The binder covers a patch of a HAD family hydrolase where a short, hydrophobic β-strand and the loop leading into it lie among helices rich in charged side chains. The binder is a nanobody (VHH) of 126 residues.

Target sequence: MIEAVMFDLDETLIDRRAALKAFLPDQFERFRDQLQGVTLQAFEATFLALEKEGLVDKQKLYPRLAADLDMDSHCGARLLSDFQTHYPHFAKLSIGALETLVALRVRGLKTAIISNGHTEVQSAKIEITGLRNNVDLVVISEDVGLRKPDPRIFQLTAERLGVTPARCIFVGDNPEADVIGAQASGMTGIFYNAGTSWPDALPFPKYSIETLVEVLSLIEALA

Starting nanobody: QVQLVESGGGLVQAGGSLRLSCAASGRTFRHNPMGWFRQAPGKEREIVGAINYALGRTYYADSVRGRVTISRDYAQNTVYLQMNSLKPEDTAVYYCAAPAVYIRNNFHKERHYDYWGQGTQVTVSS

A model of the two together, with the target as the first chain:
Amino acid sequence: MIEAVMFDLDETLIDRRAALKAFLPDQFERFRDQLQGVTLQAFEATFLALEKEGLVDKQKLYPRLAADLDMDSHCGARLLSDFQTHYPHFAKLSIGALETLVALRVRGLKTAIISNGHTEVQSAKIEITGLRNNVDLVVISEDVGLRKPDPRIFQLTAERLGVTPARCIFVGDNPEADVIGAQASGMTGIFYNAGTSWPDALPFPKYSIETLVEVLSLIEALA
Amino acid sequence: QVQLVESGGGLVQAGGSLRLSCAASGRTFRHNPMGWFRQAPGKEREIVGAINYALGRTYYADSVRGRVTISRDYAQNTVYLQMNSLKPEDTAVYYCAAPAVYIRNNFHKERHYDYWGQGTQVTVSS
């Protein structure tokens, strides 16, 4: 019997792609003077090519972006600082995220977020979207010194909720960090397929959903 | 790197008051609960009270309810324990503690606390 449902933050509970599409023009405008000769289209394309669907740390991304766009060598640090300050205000809930969390609570299931990222940025997104009051536990990798797919971050989270991993579901969009990582900790891993391709080198996921509310039906099937 | 430093302990007569302070440094505990625990000689450490500032919630153990107040100075990263009407059975070492992760419920449970101060002695004489 499932007792807890845990979620990735970015591209699972939060629509990271929509947030970036709103943020990048705003950042471009604030750095217009340093971006003379660079179009918004070029700025956006370069950023998106470098980020690898969110897998590249922004501390590495922004120096490379500045170099690729022939910007001043210190501009990368200013872009990074701007991202950390302003990007969280563009955070948007994924469709069905709050509805799913409320339904899980009504069913008496414990909920958590496990996020790889920096405490300030991830916390700000959680506050702005209202997720803080709709989950029982938030574990951010910087706070604990562990990252997905390390099974220890999943096991720590289950322990803090007072549940065994075998009674936990983890929902995420990243095949290795979320799904394989959760499986390695003894949880049921669910692939949230919202546009991320599943790598051919990995076994096909046993459980996959395209909308977050589908997790509710899957819990009943696993019972 | 992370430090919690308690202060304000001492000797006080029964019926008196003390205010304990806990200064946190080395990281932000922005939304995390913070708690006060105590350990009397020969007894297990027990919760005194805890505050989840983000939710506006506090918890107090039955043994101190109505006699203590927890407050937090968010800007100073400091948590306080005001203790009134002190009794000899309140004699203990008092510890400030904080979890590494955000937890919404059950923030009075010791298992959630990762960082601990060195403690401050409170002695209540008859």

Residues are numbered sequentially along each chain, without an antibody numbering scheme. Every structure and every effect on binding described here comes from calculation rather than experiment.

At the start, the binder's CDR3 runs along the target's strand, with Val101 against target Val139, Ile103 against target Leu137, and backbone hydrogen bonds from Tyr102 and Arg104 to target Val138 and Asp136. Salt bridges join binder Arg27 to target Asp143 and binder Asp114 to target Arg160. Each trial edits the working design, meaning the best nanobody so far, and is compared with it.

Trial 1 is Y102R in CDR3, replacing a tyrosine that rests against target Arg132 and Val138. Predicted binding is much weaker, and the variant cannot be placed reliably on the target. Losing the aromatic ring and bringing a positive charge next to the target's arginine probably both contribute.

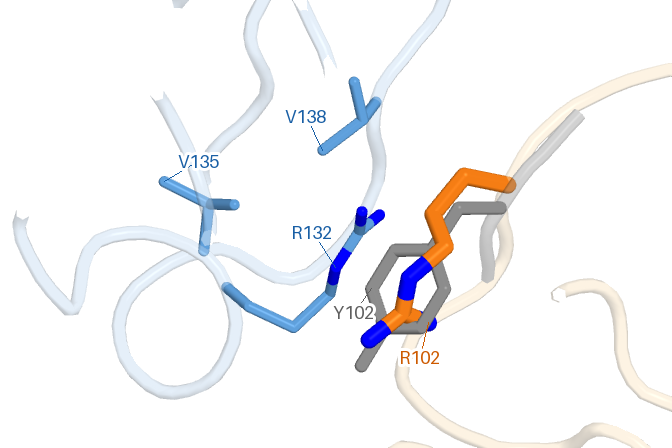
Y102R laid onto the earlier design's pose near target Arg132, Val135 and Val138, with the old side chain gray, the new one orange and target residues blue. Each close-up shows one of several predicted models, with close polar atoms joined by dashes; a bond that most other predictions lack is treated as absent in the text.

Trial 2, R30A, shortens a CDR1 arginine that has no lasting contact with the target. Predicted binding is essentially unchanged, and the edit is not kept. Alanine makes no steady contact either, although binder Leu55 now meets target Asn133 and binder Arg104 meets target Val135. The long side chain seems to add little at this stage.

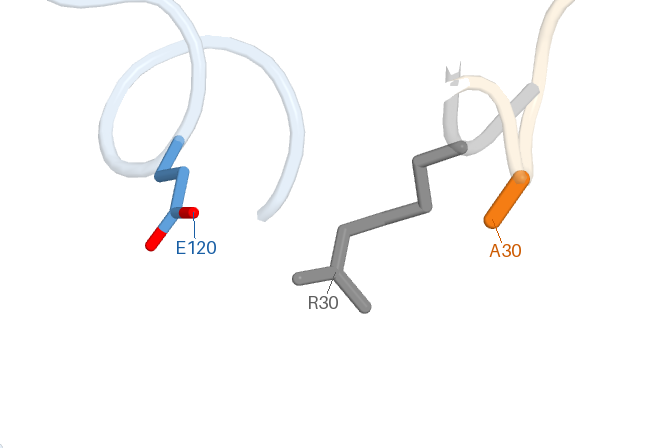
R30A, shown with target Glu120.

Trial 3 combines V101Q and R111E in CDR3. Val101 sits against target Val139, while Arg111 only grazes target Glu159 and Arg160. The pair is strongly disfavored by the calculation, which finds no dependable bound arrangement. A polar amide may suit the hydrophobic strand poorly, but the charge reversal could also be responsible.

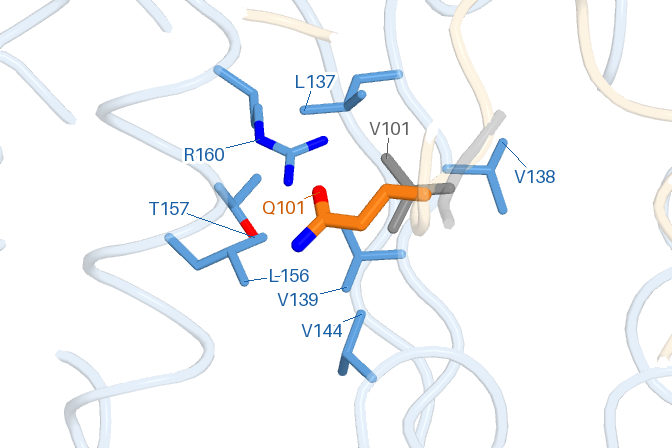
V101Q laid onto the earlier design's pose, with target Leu137, Val138, Val139, Val144, Leu156, Thr157 and Arg160.

Trial 4 makes H31L in CDR1 and Y115V in CDR3. His31 lies against target Glu127 and Arg132, and Tyr115 brushes target Asp143. The predicted effect is strongly negative, and the binder's placement becomes uncertain. Leucine may be a poor partner for these charged neighbors, though the two edits cannot be judged separately.

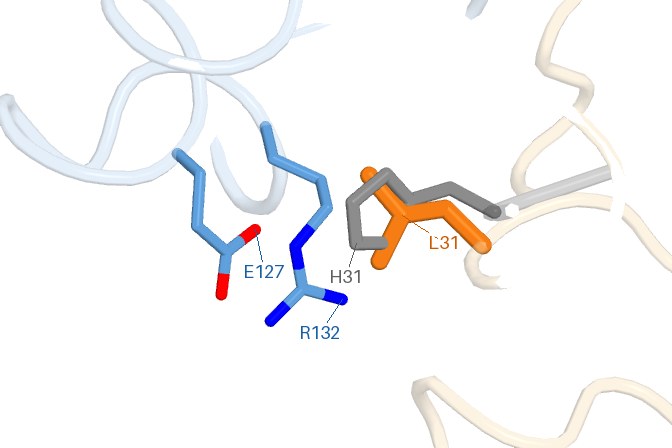
H31L beside target Glu127 and Arg132.

Trial 5, Y102W, returns to the tyrosine that contacts target Arg132 and Val138. Predicted binding is stronger, and Trp102 enters the working design. Tryptophan preserves those contacts and the backbone hydrogen bond while also reaching target Leu137, and binder Arg104 gains contact with target Asn133. Together with trial 1, this suggests that the site rewards a broad aromatic face, able to cover both hydrophobic strand residues and an arginine.

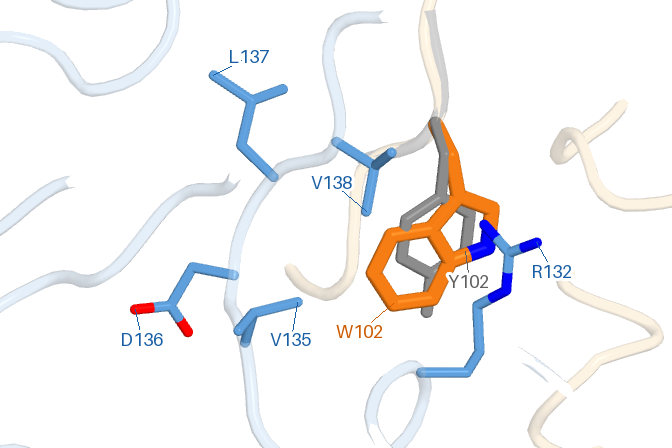
Y102W among target Arg132, Val135, Asp136, Leu137 and Val138.

Trial 6 is T28V in CDR1, where threonine leans on target Glu120. The edit is predicted to weaken binding greatly. Valine hardly reaches the glutamate, and close contact is lost between binder Arg27 and target Asp143 and between binder Arg104 and target Asn133. Valine is nearly threonine's shape with a methyl in place of the hydroxyl, so that hydroxyl may help seat the loop beside an acidic surface.

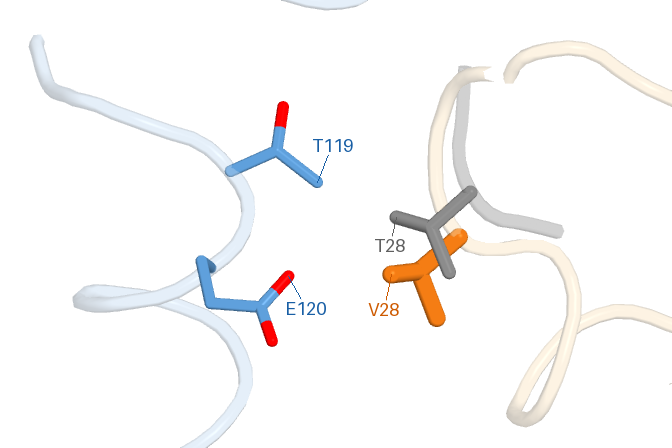
T28V near target Thr119 and Glu120.

Trial 7 pairs N32H in CDR1 with N106G in CDR3. Neither asparagine touches the target consistently. The predicted effect is positive, and both edits are carried forward. His32 forms a hydrogen bond to target Asp143, and binder His31 leaves target Glu127 and Arg132 to form one with target Glu120. Binder Arg27 and Arg104 add hydrogen bonds to the target backbone at Asp143 and Arg132, respectively. A better polar fit of CDR1 is a plausible cause, but glycine's flexibility may also help CDR3 settle.

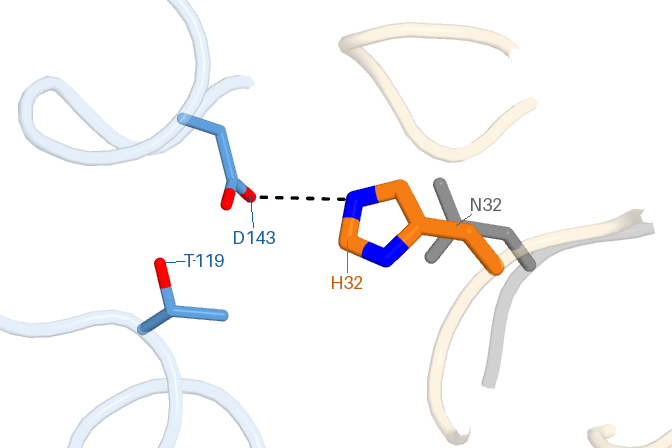
N32H with target Thr119 and Asp143.

Trial 8 brings N52D and Y53W in CDR2 together with H108N in CDR3, all at positions without steady target contact. The set is favored by the calculation and joins the working design. The new side chains also stay off the target. Elsewhere, binder Leu55 settles against target Arg132 and binder His31 against target Glu120, while binder Arg27 loses its packing and its backbone hydrogen bond at target Asp143. These mixed shifts do not clearly explain the gain.

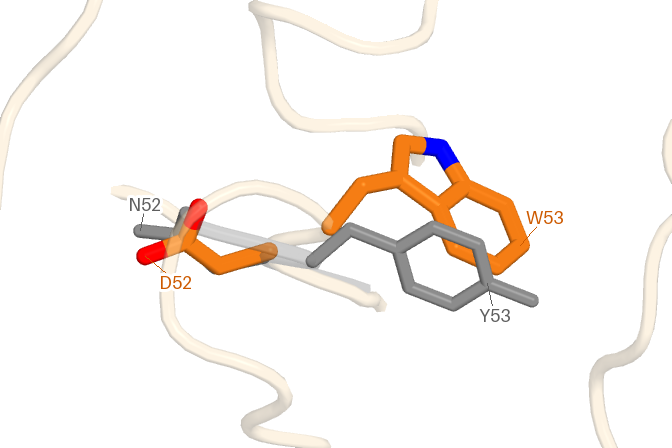
N52D and Y53W, with no target residue close enough to draw.

Trial 9 makes P99L and H112L in CDR3. Pro99 has no regular partner on the target, and His112 only skims target Arg160. Together they are predicted to strengthen binding, and both are kept. The leucines touch no more than their predecessors did, but binder Arg27 recovers its lost contacts with target Asp143, while binder His31 no longer packs against target Glu120. The benefit may be indirect, perhaps through loop shape, and cannot be assigned to either edit.

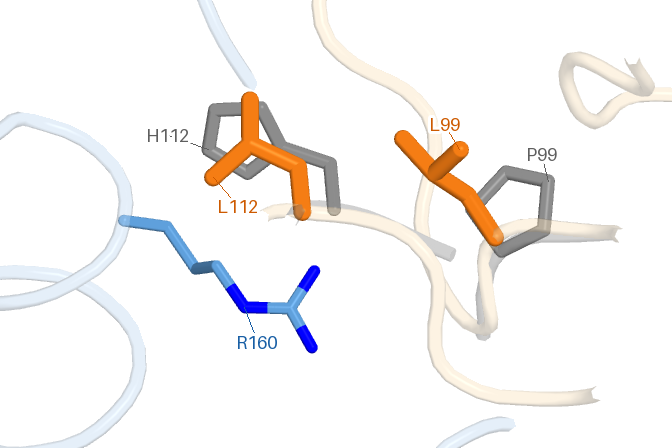
H112L and P99L, shown with target Arg160.

Trial 10 combines R27Y in CDR1 with D114E and Y115P in CDR3. Arg27 holds target Asp143 by a salt bridge, packing and a hydrogen bond to its backbone. Asp114 pairs with target Arg160, and Tyr115 is just within reach of target Asp143. Predicted binding is far weaker, and no trustworthy complex emerges. Removing one salt bridge and lengthening the acid in another could explain this, as could proline's constraint on the backbone.

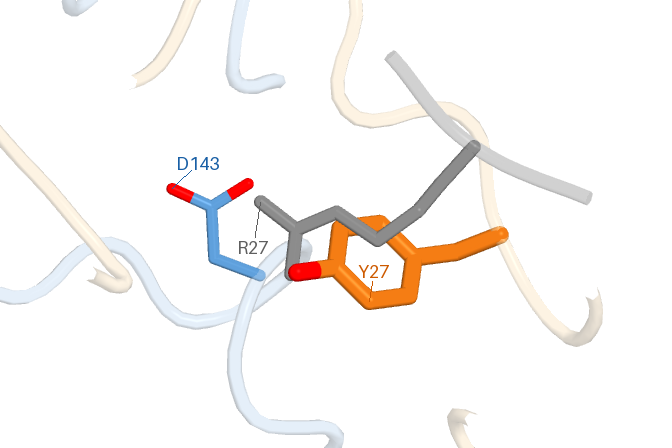
R27Y beside target Asp143.

Trial 11 is L55M, at a CDR2 leucine lying against target Arg132. The predicted effect is neutral, so leucine stays. Methionine makes the same contact, which suggests that either medium-sized hydrophobic chain can cover this part of the arginine.

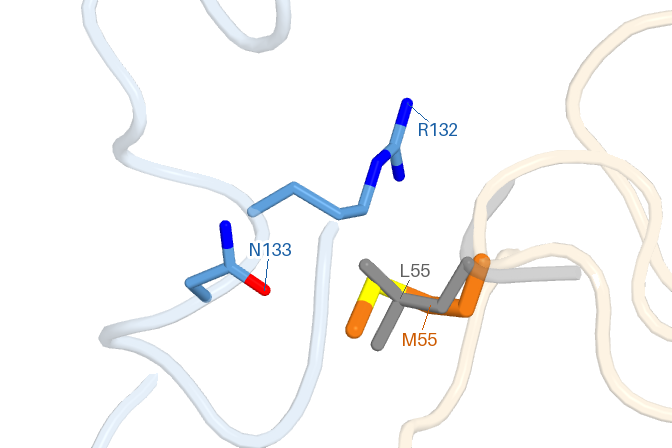
L55M near target Arg132 and Asn133.

Trial 12 joins L55G in CDR2 to R104D in CDR3. Leu55 contacts target Arg132. Arg104 lies against target Asn133 and Asp136 and hydrogen-bonds to the target backbone at Arg132, Asn133, Val135 and Asp136, although it is close to the like charge of target Arg105. The calculation strongly disfavors the pair. Gly55 loses touch with the target, and Asp104 retains only its packing and backbone bond with target Asp136, itself now a like charge. Binder Ala54 leaves target Arg132, while binder Trp53 meets that residue and target Glu127. Arginine's hydrogen bonds probably outweigh the repulsion it experiences, though losing the leucine may also matter.

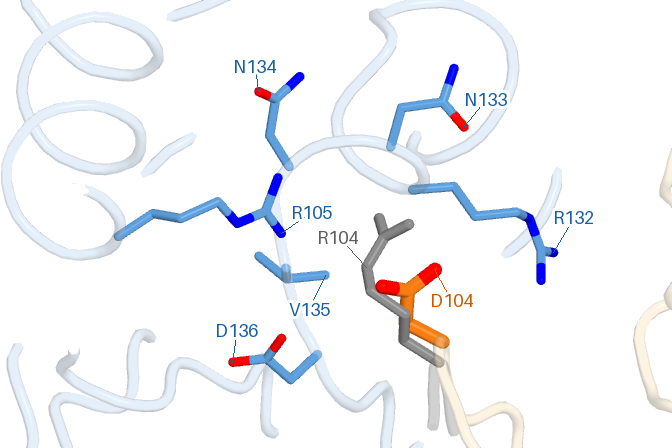
R104D with target Arg105 and the stretch from Arg132 to Asp136.

Trial 13 makes H32Y, L55F and Y115F, one in each CDR. His32 rests on target Asp143 and hydrogen-bonds to it, Leu55 covers target Arg132, and Tyr115 lightly touches target Asp143. The predicted effect is large and negative. Tyr32 keeps the histidine's contacts, Phe55 extends to target Asn133, and Phe115 makes no lasting contact. Binder His31 loses its hydrogen bond to target Glu120, binder Ala54 parts from target Arg132, and binder Arg104 moves away from target Arg105. The larger rings at positions 32 and 55 may displace their neighbors, but no edit is isolated.

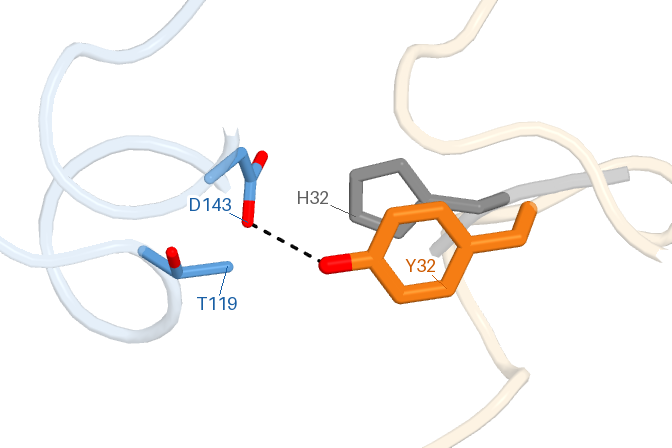
H32Y with target Thr119 and Asp143.

Trial 14 couples H31L in CDR1 with A100H in CDR3. His31 now hydrogen-bonds to target Glu120 and contacts target Ser123, while Ala100 scarcely meets target Asp143. These edits are predicted to weaken binding sharply. Leu31 lies against target Glu127 instead. His100 reaches target Val144 and hydrogen-bonds to target Arg160, as does the backbone of binder Leu112. As in trial 4, the loss of a polar side chain at position 31 is a likely cause, although H31L is never tested alone.

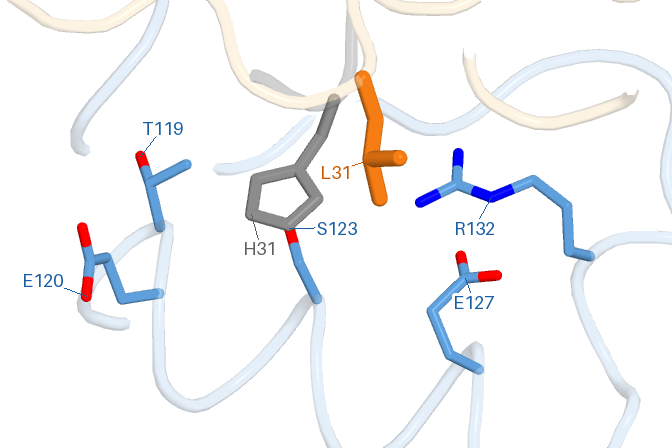
H31L among target Thr119, Glu120, Ser123, Glu127 and Arg132.

The best design overall is the working design from trial 9, carrying N32H, N52D, Y53W, P99L, Y102W, N106G, H108N and H112L. Its predicted binding is much stronger than that of the start, and its interface is modelled with confidence.

Final nanobody: QVQLVESGGGLVQAGGSLRLSCAASGRTFRHHPMGWFRQAPGKEREIVGAIDWALGRTYYADSVRGRVTISRDYAQNTVYLQMNSLKPEDTAVYYCAALAVWIRNGFNKERLYDYWGQGTQVTVSS

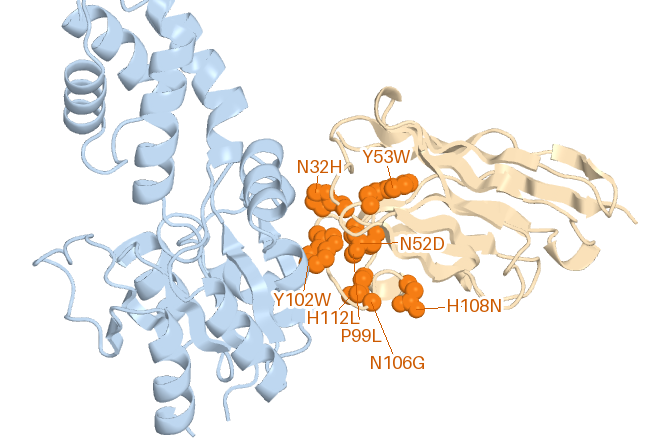
The whole final complex, with the target pale blue, the binder pale orange and side chains that differ from the start as orange spheres.

Against this target, the predictions favor a CDR3 that pairs its backbone with target Asp136 and Val138 and covers the strand with hydrophobic side chains at binder positions 101 to 103. Tryptophan at 102 is the only gain traced to a single edit. Binder position 104 appears to want a long hydrogen-bond donor such as arginine, even with a positive charge nearby.

Around this core, the predictions favor polar partners for the target's charges: binder Arg27 and His32 for target Asp143, binder Thr28 and His31 for target Glu120, and binder Asp114 for target Arg160. Binder Arg30 also forms a salt bridge with target Glu120 in the final model, though it is dispensable at the start. Leucine or methionine at binder position 55 suits target Arg132.

The clearest things to avoid in the binder are arginine at 102 and valine at 28. On the less direct evidence of combined edits, the predictions also disfavor glutamine at 101, leucine at 31, an acid at 104, disturbed salt bridges at 27 and 114, and larger rings at 32 and 55.